# Antibody mutations against a gamma-glutamylcyclotransferase family protein

The target was a gamma-glutamylcyclotransferase family protein from Betaproteobacteria. Its site consisted mainly of loops and adjoining helical segments.

Target sequence: MQHALFIYGTLMPGLRLEAEMHGARFVGAAQVPGRLVDVGRYPGLLHGEGQVTGEVYEVDDAHLARLDAVEDMVPGHRAASQYWREEVTVVGGPLHGQRVQTYVYNCPTEDCTPIGHGDYRRYIREVGRES

Starting antibody Fv: VH: EVQLVQSGAEVKKPGASVKVSCKASGYTFTELYMHWVRQAPGQGLEWIGYIDPGVDVATYRRKFQGRVTMTADTSTSTVYMELSSLRSEDTAVYYCARLYEDDENIYIDYWGQGTLVTVSS VL: DVQVTQSPSSLSASVGDRVTITCRSSQSPLQSDRKPVFSWYLHKPGKAPQLLIYENSIRASGVPDRFSGSGSGTDFTLTISSLQPEDFATYYCQQIAPKSWTFGQGTKVEIK

Co-folded model of the target and the binder:
């Protein structure tokens, strides 16, 4: 079974965890509703006002299971999970209205730096972070 | 019946590495996570991390990131924990422990017998 | 990491006494719509830890009903309603949290 997955952080090409996406089919650039924070060397997507910039891929069941483990998601147990995989709708552009899955950050964020424009690639250039 | 059988005690020098094994039986090895926990002499229990043996992916406590590696061998139903750059404060009994989980419940239910690792010059 | 503060560090009690042990999570409930999730263990020298309570209040299989767990917000409690001679042990709580399955420091229960 194929899943449409929206990624917005270190899984993207050129970034620290890009190898975890090897074999996935790129579908296109996209934005989803929400806000982005820096949680310490990687980003977190949160529900809320705004948009988050990222990319949509297709992955099969086995690939998605590996990504869940990489994102420290324990299926069925949100309290144990760093990220929670949820369905969201793409806004704008060629993929407008497409339902995609994404990893929503599931830990406290009061000490996290906001990424106001919602674009992690832009953010790491602005702060001088190596990927 | 579920059993977790660990490798025997180890004596190591500072700076060396140790690799502790935990052989699981009595359940489907790839279905449940395996945790590692240690207890230094006179101290409490300390969580190290866990591995998902179905995909061979581990999660580590920040304190141990960079010094610990967990792996799984599905052909022998065995998980391994390797701790590198050993120091005297790493002297402890190391436990593997199975995480039970279903749709409603999550808890550690079975523990290995423990492996004493002694780090001394 | 989530910090877990367990108290008391030790206590002395008589057979038949009610014993209460408390764990406090550093995780603020205002930052999450999910309550903290705790397990409780009994640990005797030379043996592996034994699960007593999971999901804050559910007794593990075979655990006597004198053991109960409760709590809300950041404070969680293990109660032994009538202490028995076999209950001499060190007790640990553990919070289930991502990358931080943190144990409390332990409570040694001794009979007077």
């Amino acid at each position: 079974m194929q899943h449409a997955l929206f990624i917005y952080g270190t899984l993207m090409p050129g970034l620290r965890l890009e190898a975890e996406m090897h074999g996935a089919r790129f579908v296109g650039a996209a934005q989803v509703p929400g806000r982005l924070v820096d949680v310490g060397r990687y980003p977190g997507l949160l529900h809320g006002e705004g948009q988050v910039t990222g990319e949509v891929y297709e992955v099969d069941d086995a690939h998605l299971a590996r990504l869940d483990a990489v994102e420290d998601m324990v299926p069925g147990h949100r309290a144990a999970s760093q990220y929670w995989r949820e369905e969201v709708t793409v806004v704008g552009g060629p993929l407008h209205g497409q339902r995609v899955q994404t990893y929503v950050y599931n830990c406290p964020t009061e000490d996290c730096t906001p990424i106001g424009h919602g674009d992690y690639r832009r953010y790491i250039r602005e702060v001088g972070r190596e990927s | 019946e579920v059993q977790l059988v660990q490798s025997g005690a180890e004596v190591k020098k500072p700076g060396a590495s140790v690799k502790v094994s935990c052989k699981a039986s009595g359940y489907t090895f790839t279905e449940l996570y395996m945790h590692w926990v240690r207890q230094a002499p006179g101290q409490g229990l300390e969580w190290i991390g866990y591995i998902d043996p179905g995909v061979d992916v581990a999660t580590y406590r920040r304190k141990f990131q960079g010094r610990v590696t967990m792996t799984a061998d599905t052909s022998t139903s065995t998980v391994y924990m390797e701790l590198s750059s050993l120091r005297s404060e790493d002297t402890a009994v190391y436990y593997c422990a199975r995480l039970y989980e279903d749709d409603e419940n999550i808890y550690i239910d079975y523990w290995g017998q423990g492996t004493l690792v002694t780090v001394s010059s | 990491d989530v910090q877990v503060t367990q108290s008391p560090s030790s206590l002395s009690a008589s057979v038949g006494d009610r014993v209460t042990i408390t764990c406090r999570s550093s995780q603020s409930p205002l930052q999450s719509d999910r309550k903290p999730v705790f397990s409780w263990y009994l640990h005797k020298p030379g043996k592996a830890p034994q699960l007593l309570i999971y999901e804050n209040s559910i007794r593990a299989s075979g655990v006597p009903d004198r053991f109960s767990g409760s709590g809300s917000g950041t404070d969680f409690t293990l109660t032994i309603s009538s202490l028995q001679p076999e209950d001499f042990a060190t007790y640990y709580c553990q919070q289930i949290a991502p990358k931080s399955w943190t144990f409390g420091q332990g409570t040694k229960v001794e009979i007077k």

All structures and effects on binding were computed, with none measured experimentally. Antibody residues are labelled HC (heavy chain) or LC (light chain) and numbered sequentially along each chain; unlabelled residues belong to the target.

Initially, the HC loops met the target between Arg66 and His77, while the LC loops covered Arg78 through Gln82, plus Cys107 and Pro108. Each design was compared with the best so far, called the working design.

## Design 1: leucine in place of LC Ile96

LC Ile96, in CDR-L3, rested against Ala80. Leucine made a much poorer predicted binder. No reliable complex emerged, suggesting that the position of the side-chain branch mattered here.

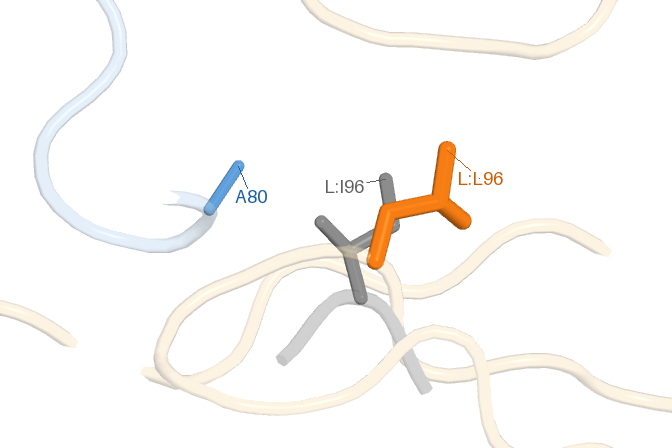
Leucine in place of LC Ile96 near Ala80, overlaid on the earlier pose, with the old side chain gray, the new orange and the target blue. The close-ups each come from a single predicted structure, whose polar contacts are dashed; a bond that most other predictions lack is treated as absent in the text.

## Design 2: tyrosine in place of LC Pro98, asparagine in place of LC Lys99

In CDR-L3, the proline nestled against Ala80, Ser81, Gln82 and Cys107, while the lysine grazed Asp72 and Gln82. The pair of mutations was predicted to be strongly deleterious. The antibody could not be placed confidently. Tyrosine may have crowded the proline's niche, but neither mutation was tested alone.

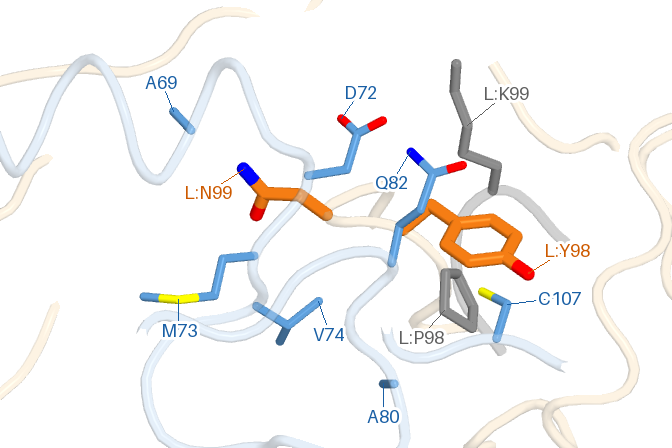
LC Tyr98 and LC Asn99, with target residues including Asp72, Ala80, Gln82 and Cys107.

## Design 3: arginine in place of HC Tyr33, valine in place of LC Lys99

The CDR-H1 tyrosine lay against Val74, and the lysine brushed Asp72 and Gln82. This design was a far poorer predicted binder. Its pose was uncertain, possibly because charged arginine suited nonpolar Val74 badly, although the other mutation may have contributed.

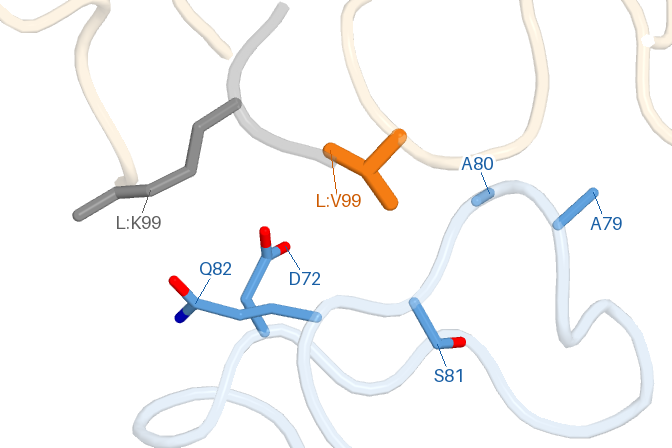
Valine in place of LC Lys99, overlaid on the earlier pose near Asp72 and Gln82.

## Design 4: glutamine in place of HC Val55, leucine in place of HC Val57

In CDR-H2, HC Val55 contacted Arg66, and HC Val57 contacted Ala69 and Val70. Together, the mutations were predicted to be highly deleterious. No dependable pose was found; perhaps longer side chains did not fit against this helix.

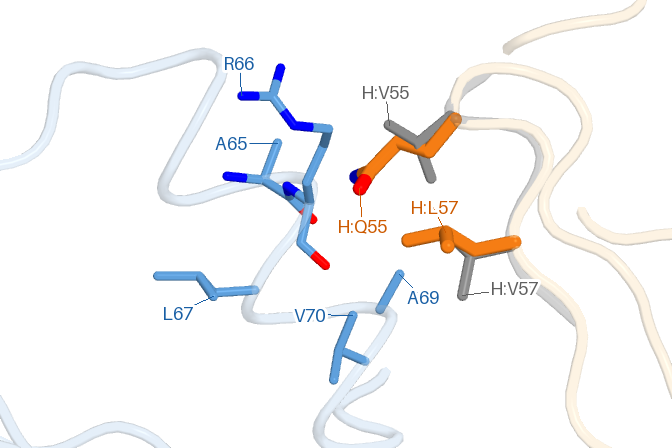
HC Gln55 and HC Leu57, overlaid on the earlier pose near Arg66, Ala69 and Val70.

## Design 5: phenylalanine in place of HC Thr59

This CDR-H2 threonine touched Asp72 and hydrogen-bonded to it. Phenylalanine gave a poorer predicted binder. Its placement was unresolved, but removing a hydroxyl partner for the carboxylate was a likely cost.

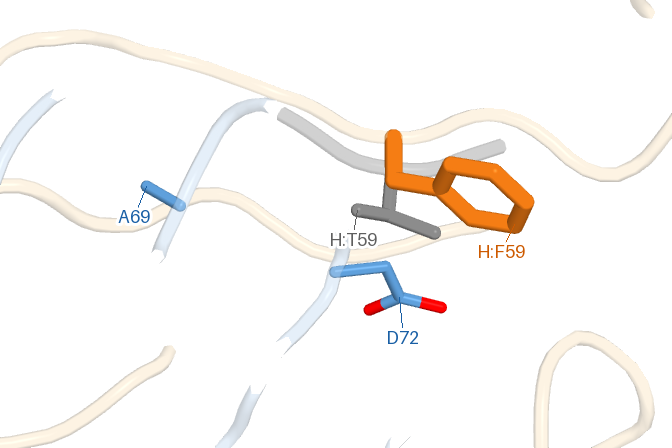
Phenylalanine in place of HC Thr59, overlaid on the earlier pose near Ala69 and Asp72.

## Design 6: tyrosines in place of LC Val37 and LC Pro98

The CDR-L1 valine skimmed Ala79, and the proline met Ala80, Ser81, Gln82 and Cys107. The combination was predicted to be deleterious. As in design 2, no trustworthy pose emerged, which cast suspicion on the shared LC Tyr98 without isolating its effect.

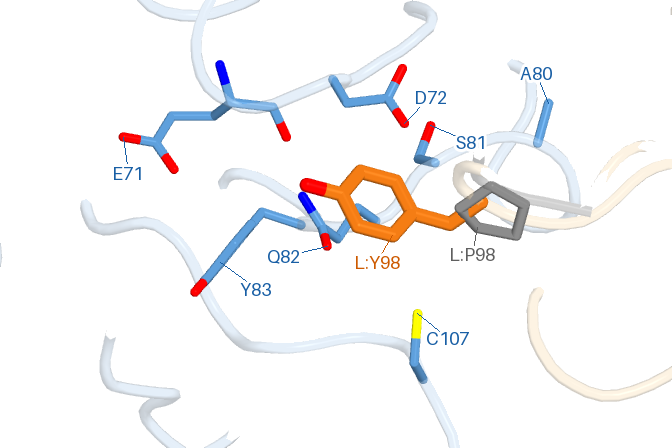
Tyrosine in place of LC Pro98, overlaid on the earlier pose near Ala80, Ser81, Gln82 and Cys107.

## Design 7: methionine in place of HC Val57, valine in place of HC Ile106

HC Val57 covered Ala69 and Val70, while HC Ile106, in CDR-H3, leaned on His77. The result was a much poorer predicted binder, so the starting antibody remained the working design. With no reliable structure, disturbed packing at either position was only a possible explanation.

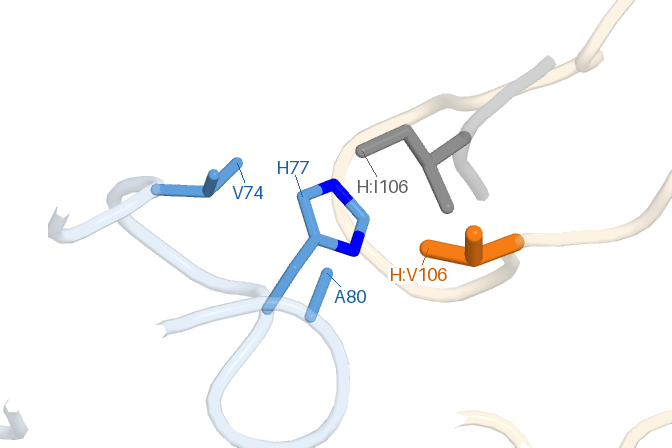
Valine in place of HC Ile106, with Val74, His77 and Ala80.

## Design 8: valine in place of LC Arg34, glycine in place of LC Lys99

The CDR-L1 arginine lay against Arg78, and the lysine lightly touched Asp72 and Gln82. These mutations were predicted to be strongly beneficial, and both entered the working design.

LC Val34 contacted Arg78 and Ala79, while LC Gly99 grazed Asp72. LC Leu30 reached Ala79, and LC Gln31 gained packing and a backbone-to-backbone hydrogen bond with Asn106, although LC Pro98 lost Cys107. Relieving repulsion between the arginines may have helped, but the glycine's share could not be separated.

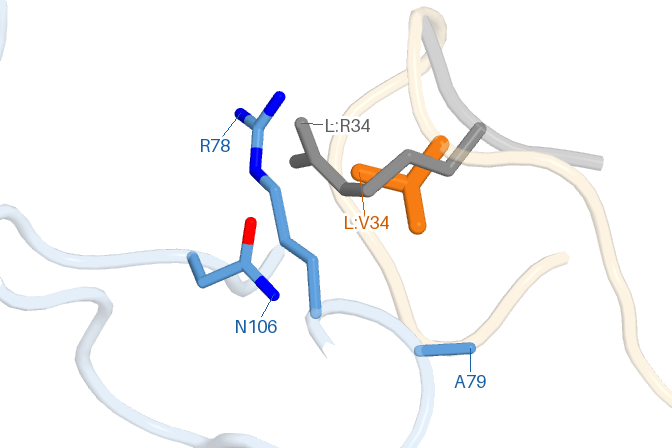
Valine in place of LC Arg34, with Arg78, Ala79 and Asn106.

## Design 9: isoleucine in place of HC Glu101

This CDR-H3 glutamate made only glancing contact with Pro75 and His77. Isoleucine produced a better predicted binder and was carried forward. It settled against His77, probably offering the ring a more suitable nonpolar surface.

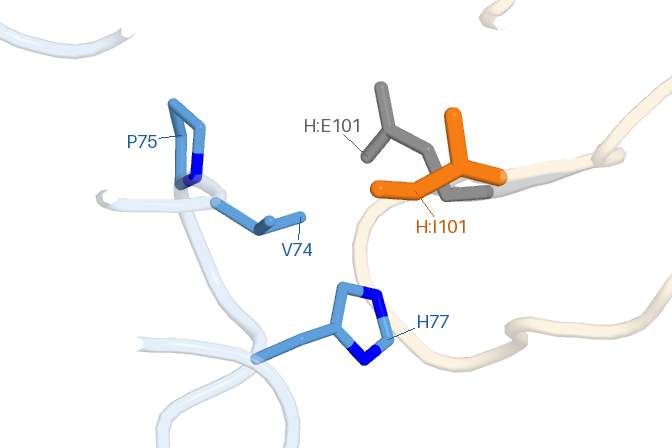
Isoleucine in place of HC Glu101, with Val74, Pro75 and His77.

## Design 10: proline in place of LC Lys35

This CDR-L1 lysine scarcely reached Ala79. The mutation was predicted to be beneficial and joined the working design. Proline itself remained peripheral, but LC Ser28 and LC Leu30 gained contact with Pro108, and LC Gln31 with Leu46, while LC Val37 lost its packing against Ala79. Proline's restricted backbone may have held the loop in a more useful shape.

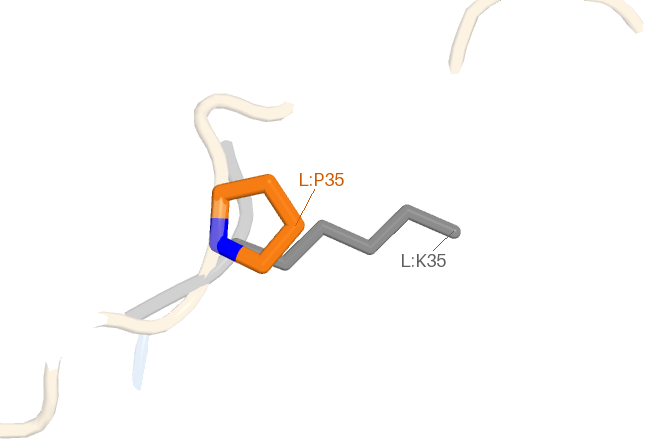
Proline in place of LC Lys35, with no target residue near enough to draw.

## Design 11: isoleucine in place of LC Gln31

The CDR-L1 glutamine touched Leu46 and Asn106 and hydrogen-bonded to the backbones of Asn106 and Cys107. With isoleucine, the antibody was a poorer predicted binder. The new residue only brushed Asn106. LC Ser28 lost Pro108 and Glu110, and HC Asn105 lost its hydrogen bond to His77, suggesting that glutamine helped seat the wider interface.

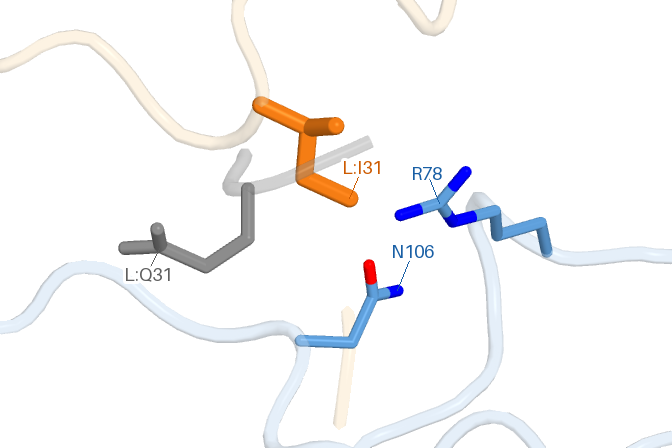
Isoleucine in place of LC Gln31 near Arg78 and Asn106, with the old binder overlaid on the new pose.

## Design 12: glutamate in place of LC Val34

The valine sat against Arg78 and Ala79. Glutamate was predicted to be neutral and was not kept. It preserved those contacts, while LC Leu30 lost Pro108. A negative charge beside Arg78 apparently offered no net advantage.

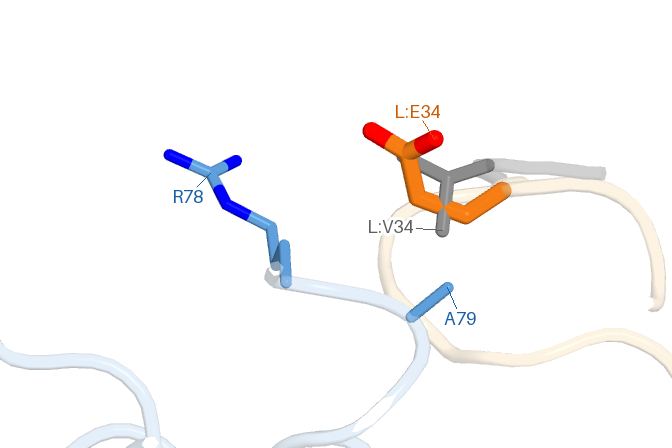
Glutamate in place of LC Val34, with Arg78 and Ala79.

## Design 13: histidine in place of LC Ser28

This CDR-L1 serine contacted Pro108 and hydrogen-bonded to Glu110. Its replacement was predicted to be deleterious. Histidine merely grazed Pro108, LC Leu30 lost that residue, and hydrogen bonds linking LC Gln31 to Cys107 and LC Ser32 to Asn106 disappeared. The larger ring may have displaced the loop.

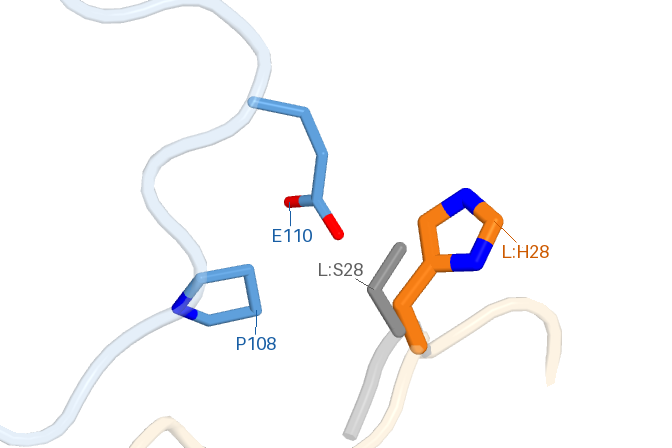
Histidine in place of LC Ser28, with Pro108 and Glu110.

## Design 14: arginine in place of LC Ser32, lysine in place of LC Pro36

Within CDR-L1, the serine hydrogen-bonded to Asn106, whereas the proline had no consistent target contact. This was a far poorer predicted binder. No convincing pose emerged. Lost hydrogen bonds, added positive charge near Arg78 or a looser loop could each have contributed.

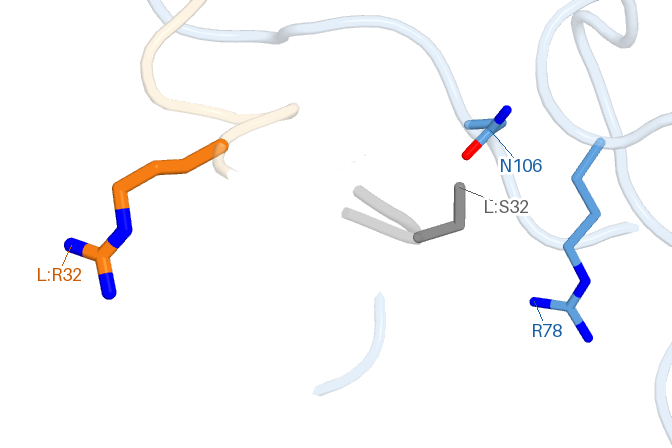
Arginine in place of LC Ser32, overlaid on the earlier pose near Arg78 and Asn106.

## Design 15: tryptophan in place of LC Val34

The valine contacted Arg78 and Ala79. Tryptophan was predicted to be deleterious. It retained those partners and added packing and a hydrogen bond with Asn106, but LC Ser28 lost Pro108 and Glu110, and LC Leu30 lost Ala79. Its bulk apparently cost the neighbours more than it gained locally.

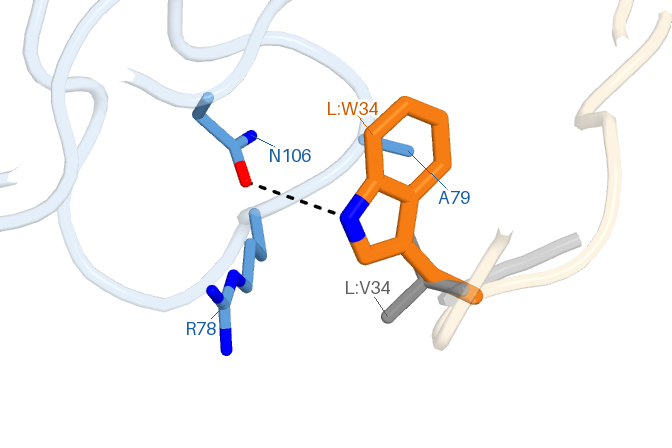
Tryptophan in place of LC Val34, with Arg78, Ala79 and Asn106.

## Design 16: asparagine in place of LC Leu30

This CDR-L1 leucine bridged Ala79 and Pro108. Asparagine yielded a poorer predicted binder. It made no lasting contact, LC Ser28 lost Pro108 and Glu110, and LC Gln31 exchanged Leu46 for Pro108. A polar amide was probably ill suited to these nonpolar partners.

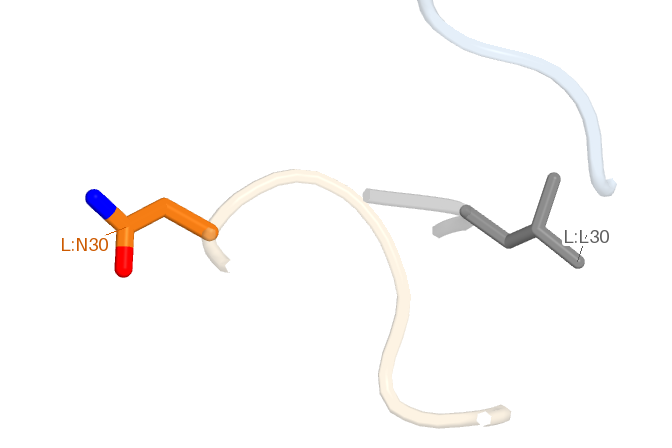
Asparagine in place of LC Leu30, with the old binder overlaid on the new pose and no target residue near enough to draw.

## The overall result

Design 10 was the best, and a far better predicted binder than the start. It carried HC Ile101, LC Val34, LC Pro35 and LC Gly99.

Final sequence: VH: EVQLVQSGAEVKKPGASVKVSCKASGYTFTELYMHWVRQAPGQGLEWIGYIDPGVDVATYRRKFQGRVTMTADTSTSTVYMELSSLRSEDTAVYYCARLYIDDENIYIDYWGQGTLVTVSS VL: DVQVTQSPSSLSASVGDRVTITCRSSQSPLQSDVPPVFSWYLHKPGKAPQLLIYENSIRASGVPDRFSGSGSGTDFTLTISSLQPEDFATYYCQQIAPGSWTFGQGTKVEIK

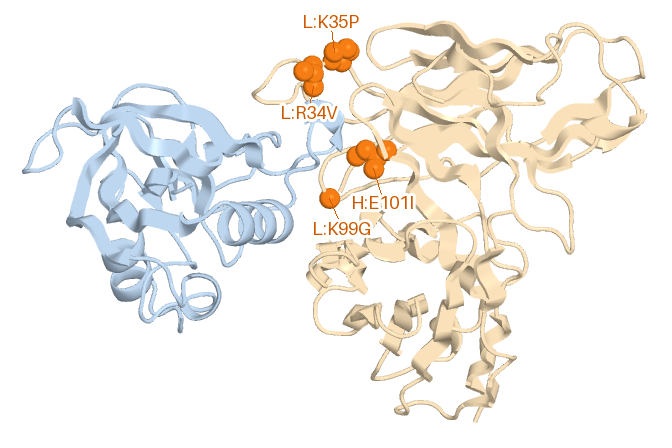
The final complex, with the target pale blue, the binder pale orange and side chains differing from the start as orange spheres.

## What this target wanted from a binder

On the HC, the predictions favored compact valines at 55 and 57 against the helix, hydroxyl groups at 50 and 59 for Asp72, tyrosine at 33 over Val74, and isoleucines at 101 and 106 beside His77. Several of these preferences rested only on paired mutations or modelled contacts.

On the LC, they favored isoleucine at 96 and proline at 98 around Ala80. CDR-L1 fared best with serines at 28 and 32 and glutamine at 31 for hydrogen bonds, nonpolar leucine at 30, valine or glutamate at 34, and proline at 35. The predictions argued against adding bulk at close contacts, removing hydrogen-bond partners and, more tentatively, placing positive charge in CDR-L1 near Arg78.